The target is a SnoaL-like protein.

Target sequence: MNEHPQATAMAVAVAGRDTVQLAAAVTDTVRLRALLPGGPIEEYGREAVVARVGGWFADMDTVDLVESAGEAVADLLLIHYRLDLAQRGTRWACTQTAICKIDDGRLATIDLLCSGFREI

Starting binder sequence: MKISVEQFLEFIKDKYGKEWADIIKGIVDAARKGELSEESKQIIENEITLFAQNFLPALAEYYGQPVEFVFN

Computed backbone of the complex, before any changes:
Amino acid sequence: MNEHPQATAMAVAVAGRDTVQLAAAVTDTVRLRALLPGGPIEEYGREAVVARVGGWFADMDTVDLVESAGEAVADLLLIHYRLDLAQRGTRWACTQTAICKIDDGRLATIDLLCSGFREI
Amino acid sequence: MKISVEQFLEFIKDKYGKEWADIIKGIVDAARKGELSEESKQIIENEITLFAQNFLPALAEYYGQPVEFVFN
Repeated sequence: MNEHPQATAMAVAVAGRDTVQLAAAVTDTVRLRALLPGGPIEEYGREAVVARVGGWFADMDTVDLVESAGEAVADLLLIHYRLDLAQRGTRWACTQTAICKIDDGRLATIDLLCSGFREI
Repeated sequence: MKISVEQFLEFIKDKYGKEWADIIKGIVDAARKGELSEESKQIIENEITLFAQNFLPALAEYYGQPVEFVFN
């Protein structure tokens, strides 16, 4: 089966700002490295990663998952999703793409690029 | 001036360090090697292009002229 439930679960959890689902998606010692338009960030450990990712869109009125994809690349998992964001009458598209290592069915490392917000 | 992936990575290396350039290179290499579906390859190409567009003013300053990014 080439379906990638870890990629889908992550995309849904991010869009839902669902810290319980985010926590379930990662290992205890997960490492997040993300390059955002504002610069790089790093977080280590489930609690810190969940707090960071769950907070990325906390100020938005809505977050809609409009596309997602996952594909295995050797021993890594490619994850991609597009979010449509809305706050106070302004809307943006935001995409994130990550290369992840999987350990015991959960994300152990996440190296992520964020496209930034593009008004739509 | 058309900025290649390699030129973008040199800019990232100078701005954020080799580790970040290597992270982006890893994503690009996955797309270039043809081991992904055509759909995923196109997604990565589009995403790297969009990501690079955040840096066009800084790239123009870095190279001393107006630039555009081309995924090749």

All structures and binding outcomes here are computed predictions, not laboratory measurements.

The first step is W20L, in the binder's helix 2, and this variant is predicted to bind less strongly than the start. The tryptophan lies across target R33, A34, L35 and P40, whereas leucine reaches only L35 and P40. Nearby binder Y16 also loses touch with target L35 and G39. The broad indole probably covers this patch in a way that leucine cannot, and W20 stays.

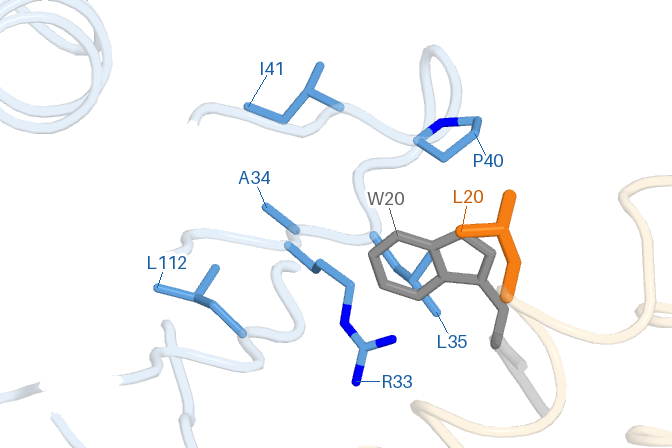
W20L beside target R33, A34, L35 and P40, with the old side chain in gray, the new one in orange and target residues in blue. In every panel, a dashed line is a polar contact in that particular model; some don't hold up in repeat predictions, and the text doesn't count them.

With L50Q present in helix 3, the binder's hold on the target is expected to stay about the same. Leucine rests against target R118, and glutamine exchanges that packing for a hydrogen bond, while the backbone bond to R118 persists. The exchange appears to be an even one, and the start remains the best design so far.

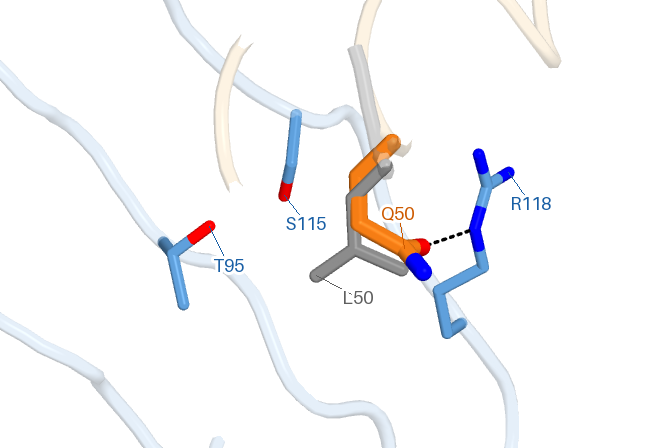
L50Q with target T95, S115 and R118.

With L50A in place, the binder is predicted to bind the target better. Alanine gives up the packing against target R118 but keeps the backbone hydrogen bond. Elsewhere, binder W20 gains target E42 and binder E47 gains target Q96, while binder I24 trades target L113 for L35. A long side chain seems unnecessary here, and a small, helix-favoring one may help the surrounding interface settle. L50A is carried forward into the best design so far.

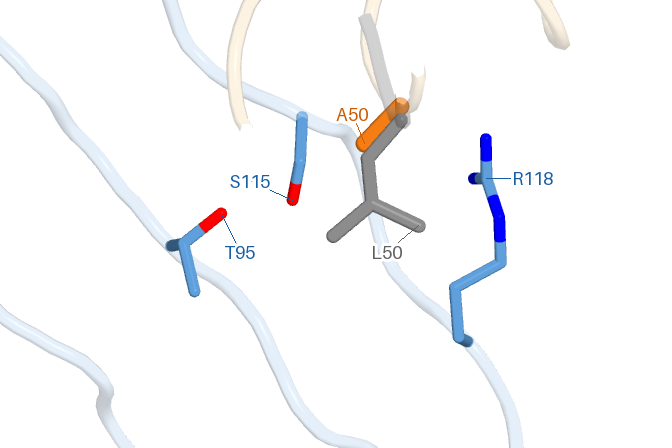
L50A with target T95, S115 and R118.

The Y16K variant, altered in helix 1, is predicted to bind about as strongly as the L50A design. Tyrosine leans on target loop residues G39 and P40, while lysine finds no lasting partner. Binder W20 picks up target G38 and G39 as it leaves R33 and E42, which may make up for the missing ring. The mutation is not kept.

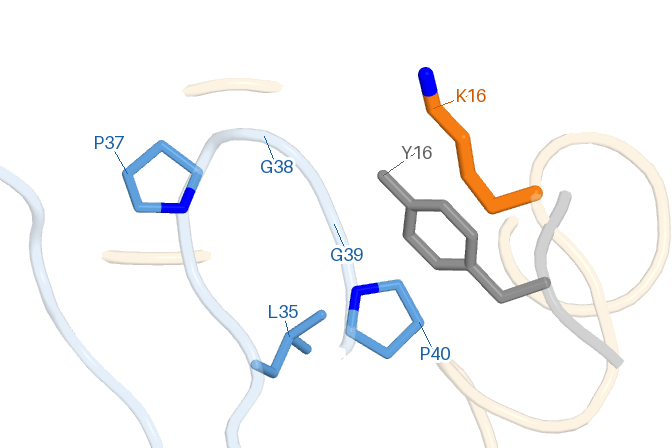
Y16K near target L35, P37, G38, G39 and P40.

When E35F is present, in the loop between binder helices 2 and 3, the modelled hold is little changed. Glutamate only grazes target E71 and V73, and phenylalanine settles against V73. That pairing suits a nonpolar side chain, but it comes with mixed gains and losses along helix 2 and brings no clear benefit. E35 stays.

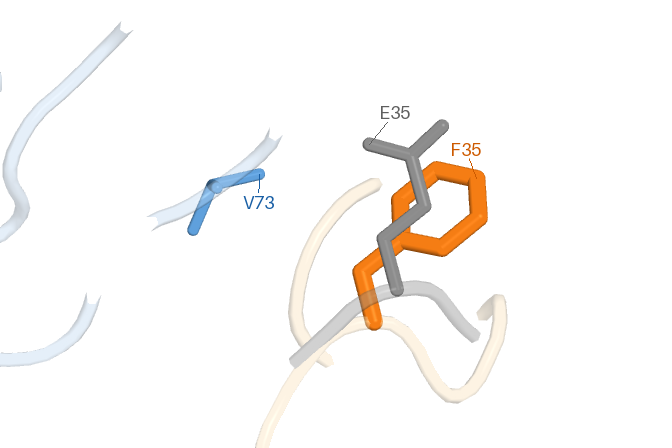
E35F next to target V73.

With E47K in helix 3, the binder is predicted to bind far worse. Glutamate hydrogen-bonds to target T95, T97 and the backbone of S115, and fits against T95, Q96, T97 and L113. Lysine loses all of this, touching target H80 instead, and the binder shifts on the target. A long, positive side chain that cannot accept hydrogen bonds is probably a poor match for these polar groups. The mutation is dropped.

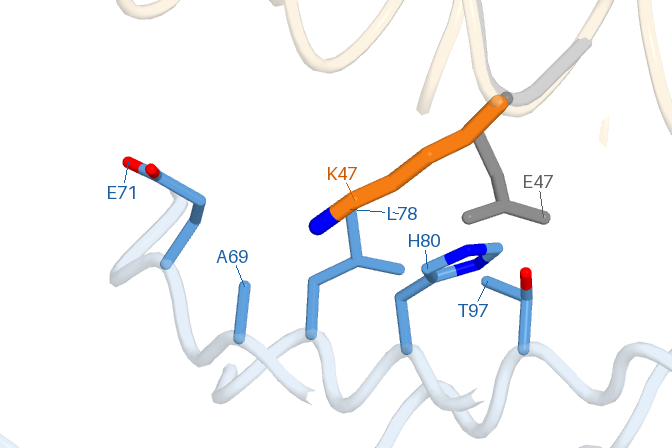
E47K with target E71, L78, H80 and T97, the old binder overlaid on the new pose.

The E47R variant is expected to bind far less strongly than the best design so far. Arginine forms a salt bridge with target E67 and lies against H80 and T95, but the hydrogen bonds to T95, T97 and S115 are gone. An ion pair elsewhere apparently cannot replace that network, so E47 is retained.

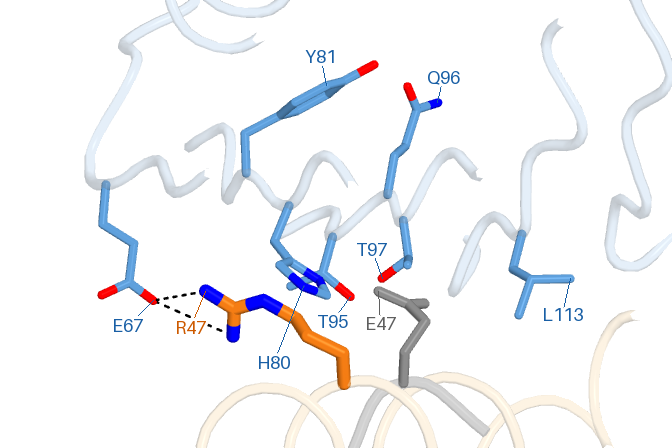
E47R among target E67, H80, T95, T97 and L113.

Given I23V in helix 2, the binder's predicted hold stays level. Valine touches target R33 and D111 just as isoleucine does, suggesting that the extra carbon adds little here. Binder E47 loses contact with target L113 at no evident cost. The best design so far keeps I23.

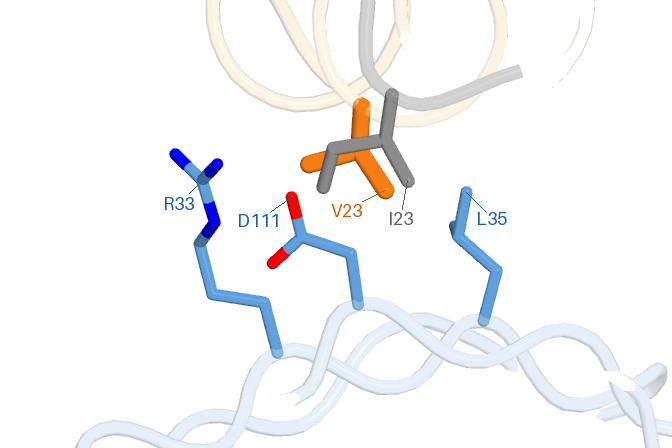
I23V with target R33, L35 and D111.

With I44E in helix 3, the binder is modelled as binding worse. Both side chains meet target L78, so the partner is unchanged while the chemistry differs. The likely cost is a carboxylate partly shielded from water by a leucine that offers it neither a hydrogen bond nor an opposite charge. I44 stays.

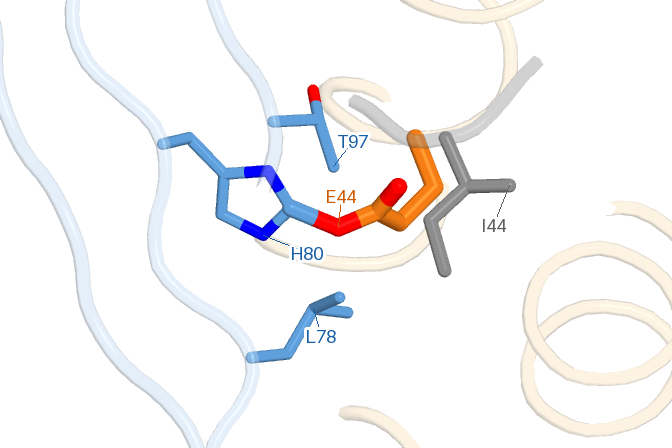
I44E near target L78, H80 and T97.

The I27V variant, altered in helix 2, is predicted to bind much less strongly. Isoleucine spans target I99 and L113, whereas valine reaches only I99. Binder I48 also loses target L113, and binder I24 loses target L35. Removing a single carbon probably leaves this hydrophobic patch on the target's strands underfilled, and the mutation is set aside.

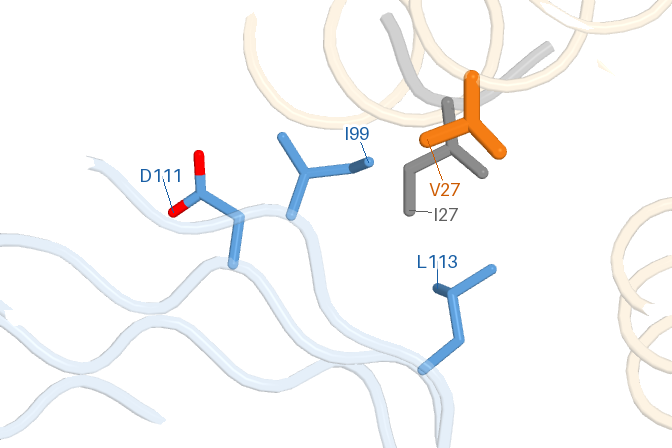
I27V with target I99, D111 and L113.

When F55L is present in helix 3, the binder's hold is expected to loosen. Phenylalanine and leucine both merely brush target P37, so the direct contacts do not explain the result. The effect may be indirect, since binder W20, I24 and E47 lose target E42, L35 and Q96, respectively. F55 is retained.

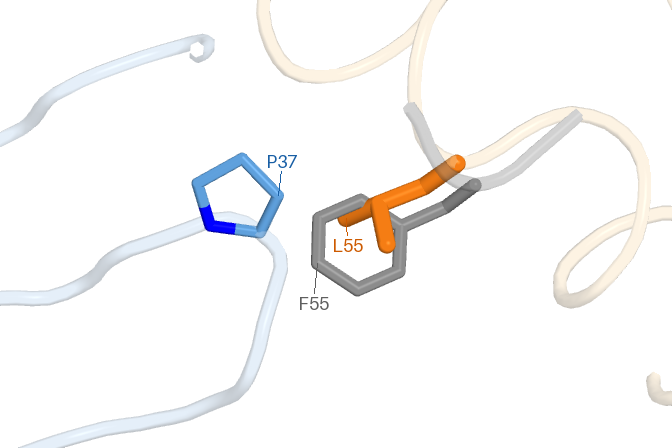
F55L beside target P37.

With L36R in the loop before helix 3, predicted binding is far worse. Leucine lies against target E71 and V73. Arginine makes a salt bridge to E71 but leaves V73, and neighboring binder S37 loses its backbone hydrogen bond to E71. The leucine may help seat the loop, a role that charge pairing does not seem to fill. L36 stays.

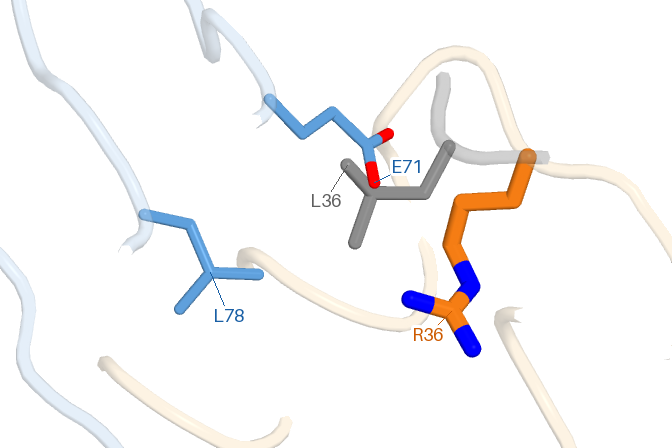
L36R with target E71 and L78, the old binder overlaid on the new pose.

The I48L variant, altered in helix 3, is computed to bind less strongly. Isoleucine touches target L113, while leucine has no consistent contact with the target. Binder E47 also loses L113, and binder F51 loses target L36. The two side chains are the same size, so the likely cause is shape, with the branch moved away from the beta carbon. The mutation is not kept.

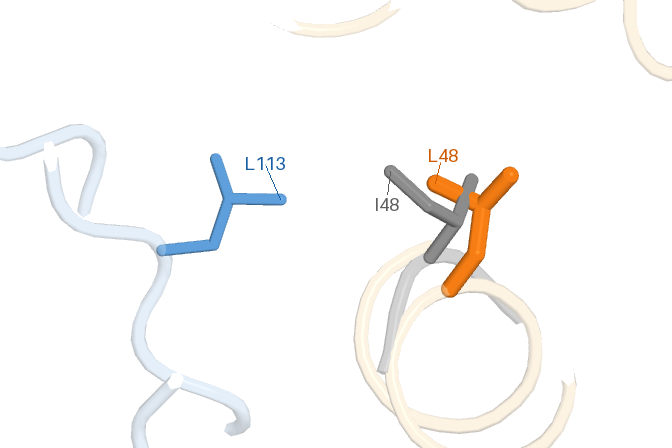
I48L next to target L113.

With E47Q present, the binder's hold is predicted to remain about as firm. Glutamine preserves the hydrogen bonds to target T95 and T97 and the same packing, and bonds to the backbone of target T95 and L113 instead of S115. This suggests that the site needs hydrogen bonding more than it needs a negative charge. The best design so far is unchanged.

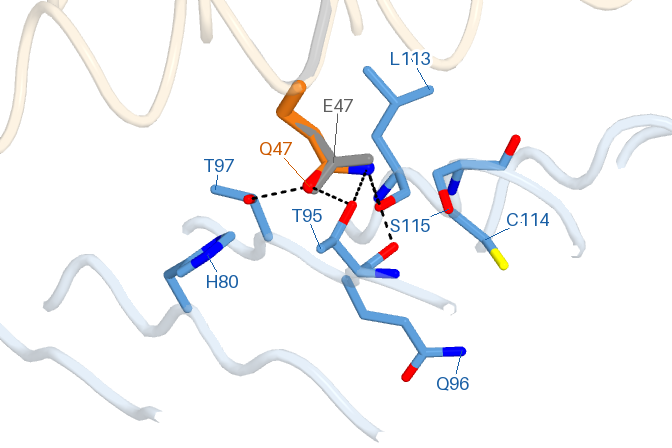
E47Q among target T95, Q96, T97, L113 and S115.

With E47N in place, the binder is expected to bind about equally well. The shorter asparagine makes less extensive contact, but still rests on target T95 and hydrogen-bonds to T97. Glutamate, glutamine and asparagine all keep a bond to T97 that lysine and arginine lack, which may be what separates the two groups. E47 is carried on.

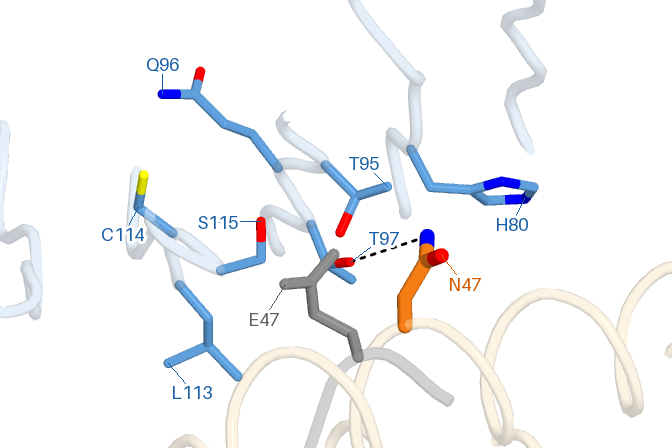
E47N among target T95, Q96, T97, L113 and S115.

The I27L variant is predicted to bind more strongly than the best design so far. Leucine spans target I99 and L113, as isoleucine does and valine does not. Binder I24 regains L113 while binder I48 loses its steady contact there, and binder S37 and E39 gain contacts with target N2 and M1, respectively. Since the direct partners are the same, the benefit may come from a shape that seats the binder better. I27L is carried forward alongside L50A.

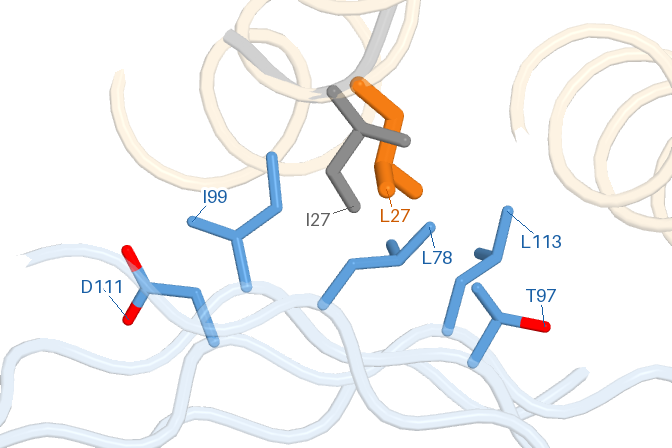
I27L with target L78, T97, I99, D111 and L113.

When I48V is added to that design, the modelled hold stays about the same. In this background, isoleucine and valine both only skim target L113, so there seems to be little to lose by shortening the side chain. Valine also keeps the beta branch that leucine lacks, although I48L is tested without I27L, which makes the comparison uncertain. I48 stays.

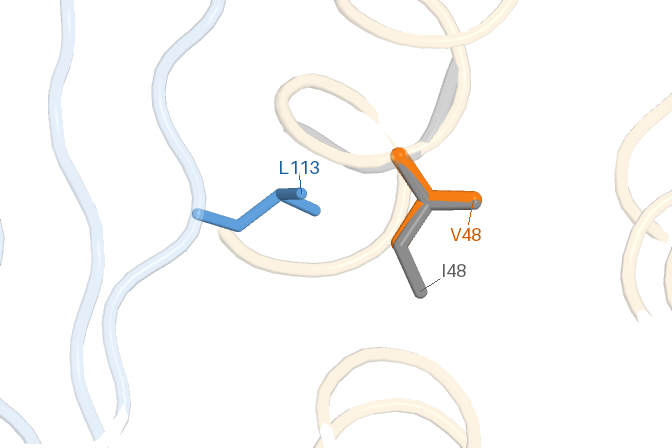
I48V next to target L113.

The best design overall is I27L/L50A. It is predicted to bind far better than the start, and its interface is modelled with confidence.

Final binder sequence: MKISVEQFLEFIKDKYGKEWADIIKGLVDAARKGELSEESKQIIENEITAFAQNFLPALAEYYGQPVEFVFN

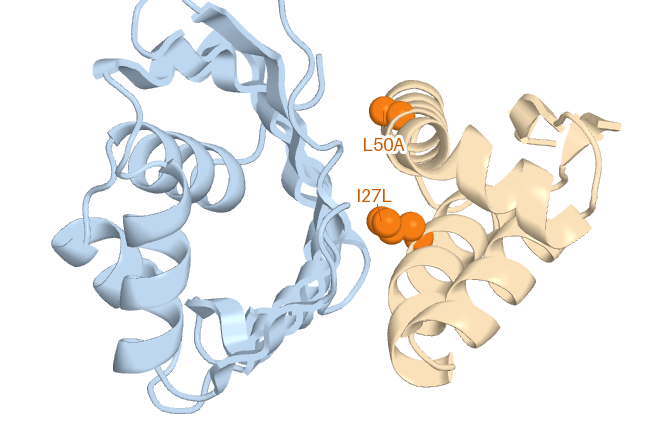
The whole final complex, with the target in pale blue, the binder in pale orange and the I27L/L50A side chains as orange spheres.

The predictions favor a binder that covers the target's strands with well-fitted nonpolar side chains from helices 2 and 3. Binder position 27 needs to reach both target I99 and L113, with leucine ahead of isoleucine and valine far behind. Position 20 prefers tryptophan to leucine over target R33, L35 and P40, and position 44 prefers a hydrophobic residue against target L78. Position 48 appears to favor beta branching, and phenylalanine fares better than leucine at 55, near target P37. Binder I24 and F51 also cover target L35 and L113, but no mutation tests them.

The favored polar contacts center on binder position 47, where glutamate, glutamine or asparagine can engage target T95 and T97. Binder S37 and S40 hydrogen-bond to target E71 and N2, and a leucine at binder position 36, against target V73, probably supports that arrangement. At position 50, alanine is preferred to either longer side chain tried. Positions 16, 23 and 35 each tolerate the one substitution made there.

The predictions argue most strongly against lysine or arginine at 47, arginine at 36 and shortening to valine at 27, and also against an acid at 44. A new salt bridge is not enough to justify a mutation on this target, since both arginine variants form one while losing existing packing and hydrogen bonds, and both are predicted to bind far worse.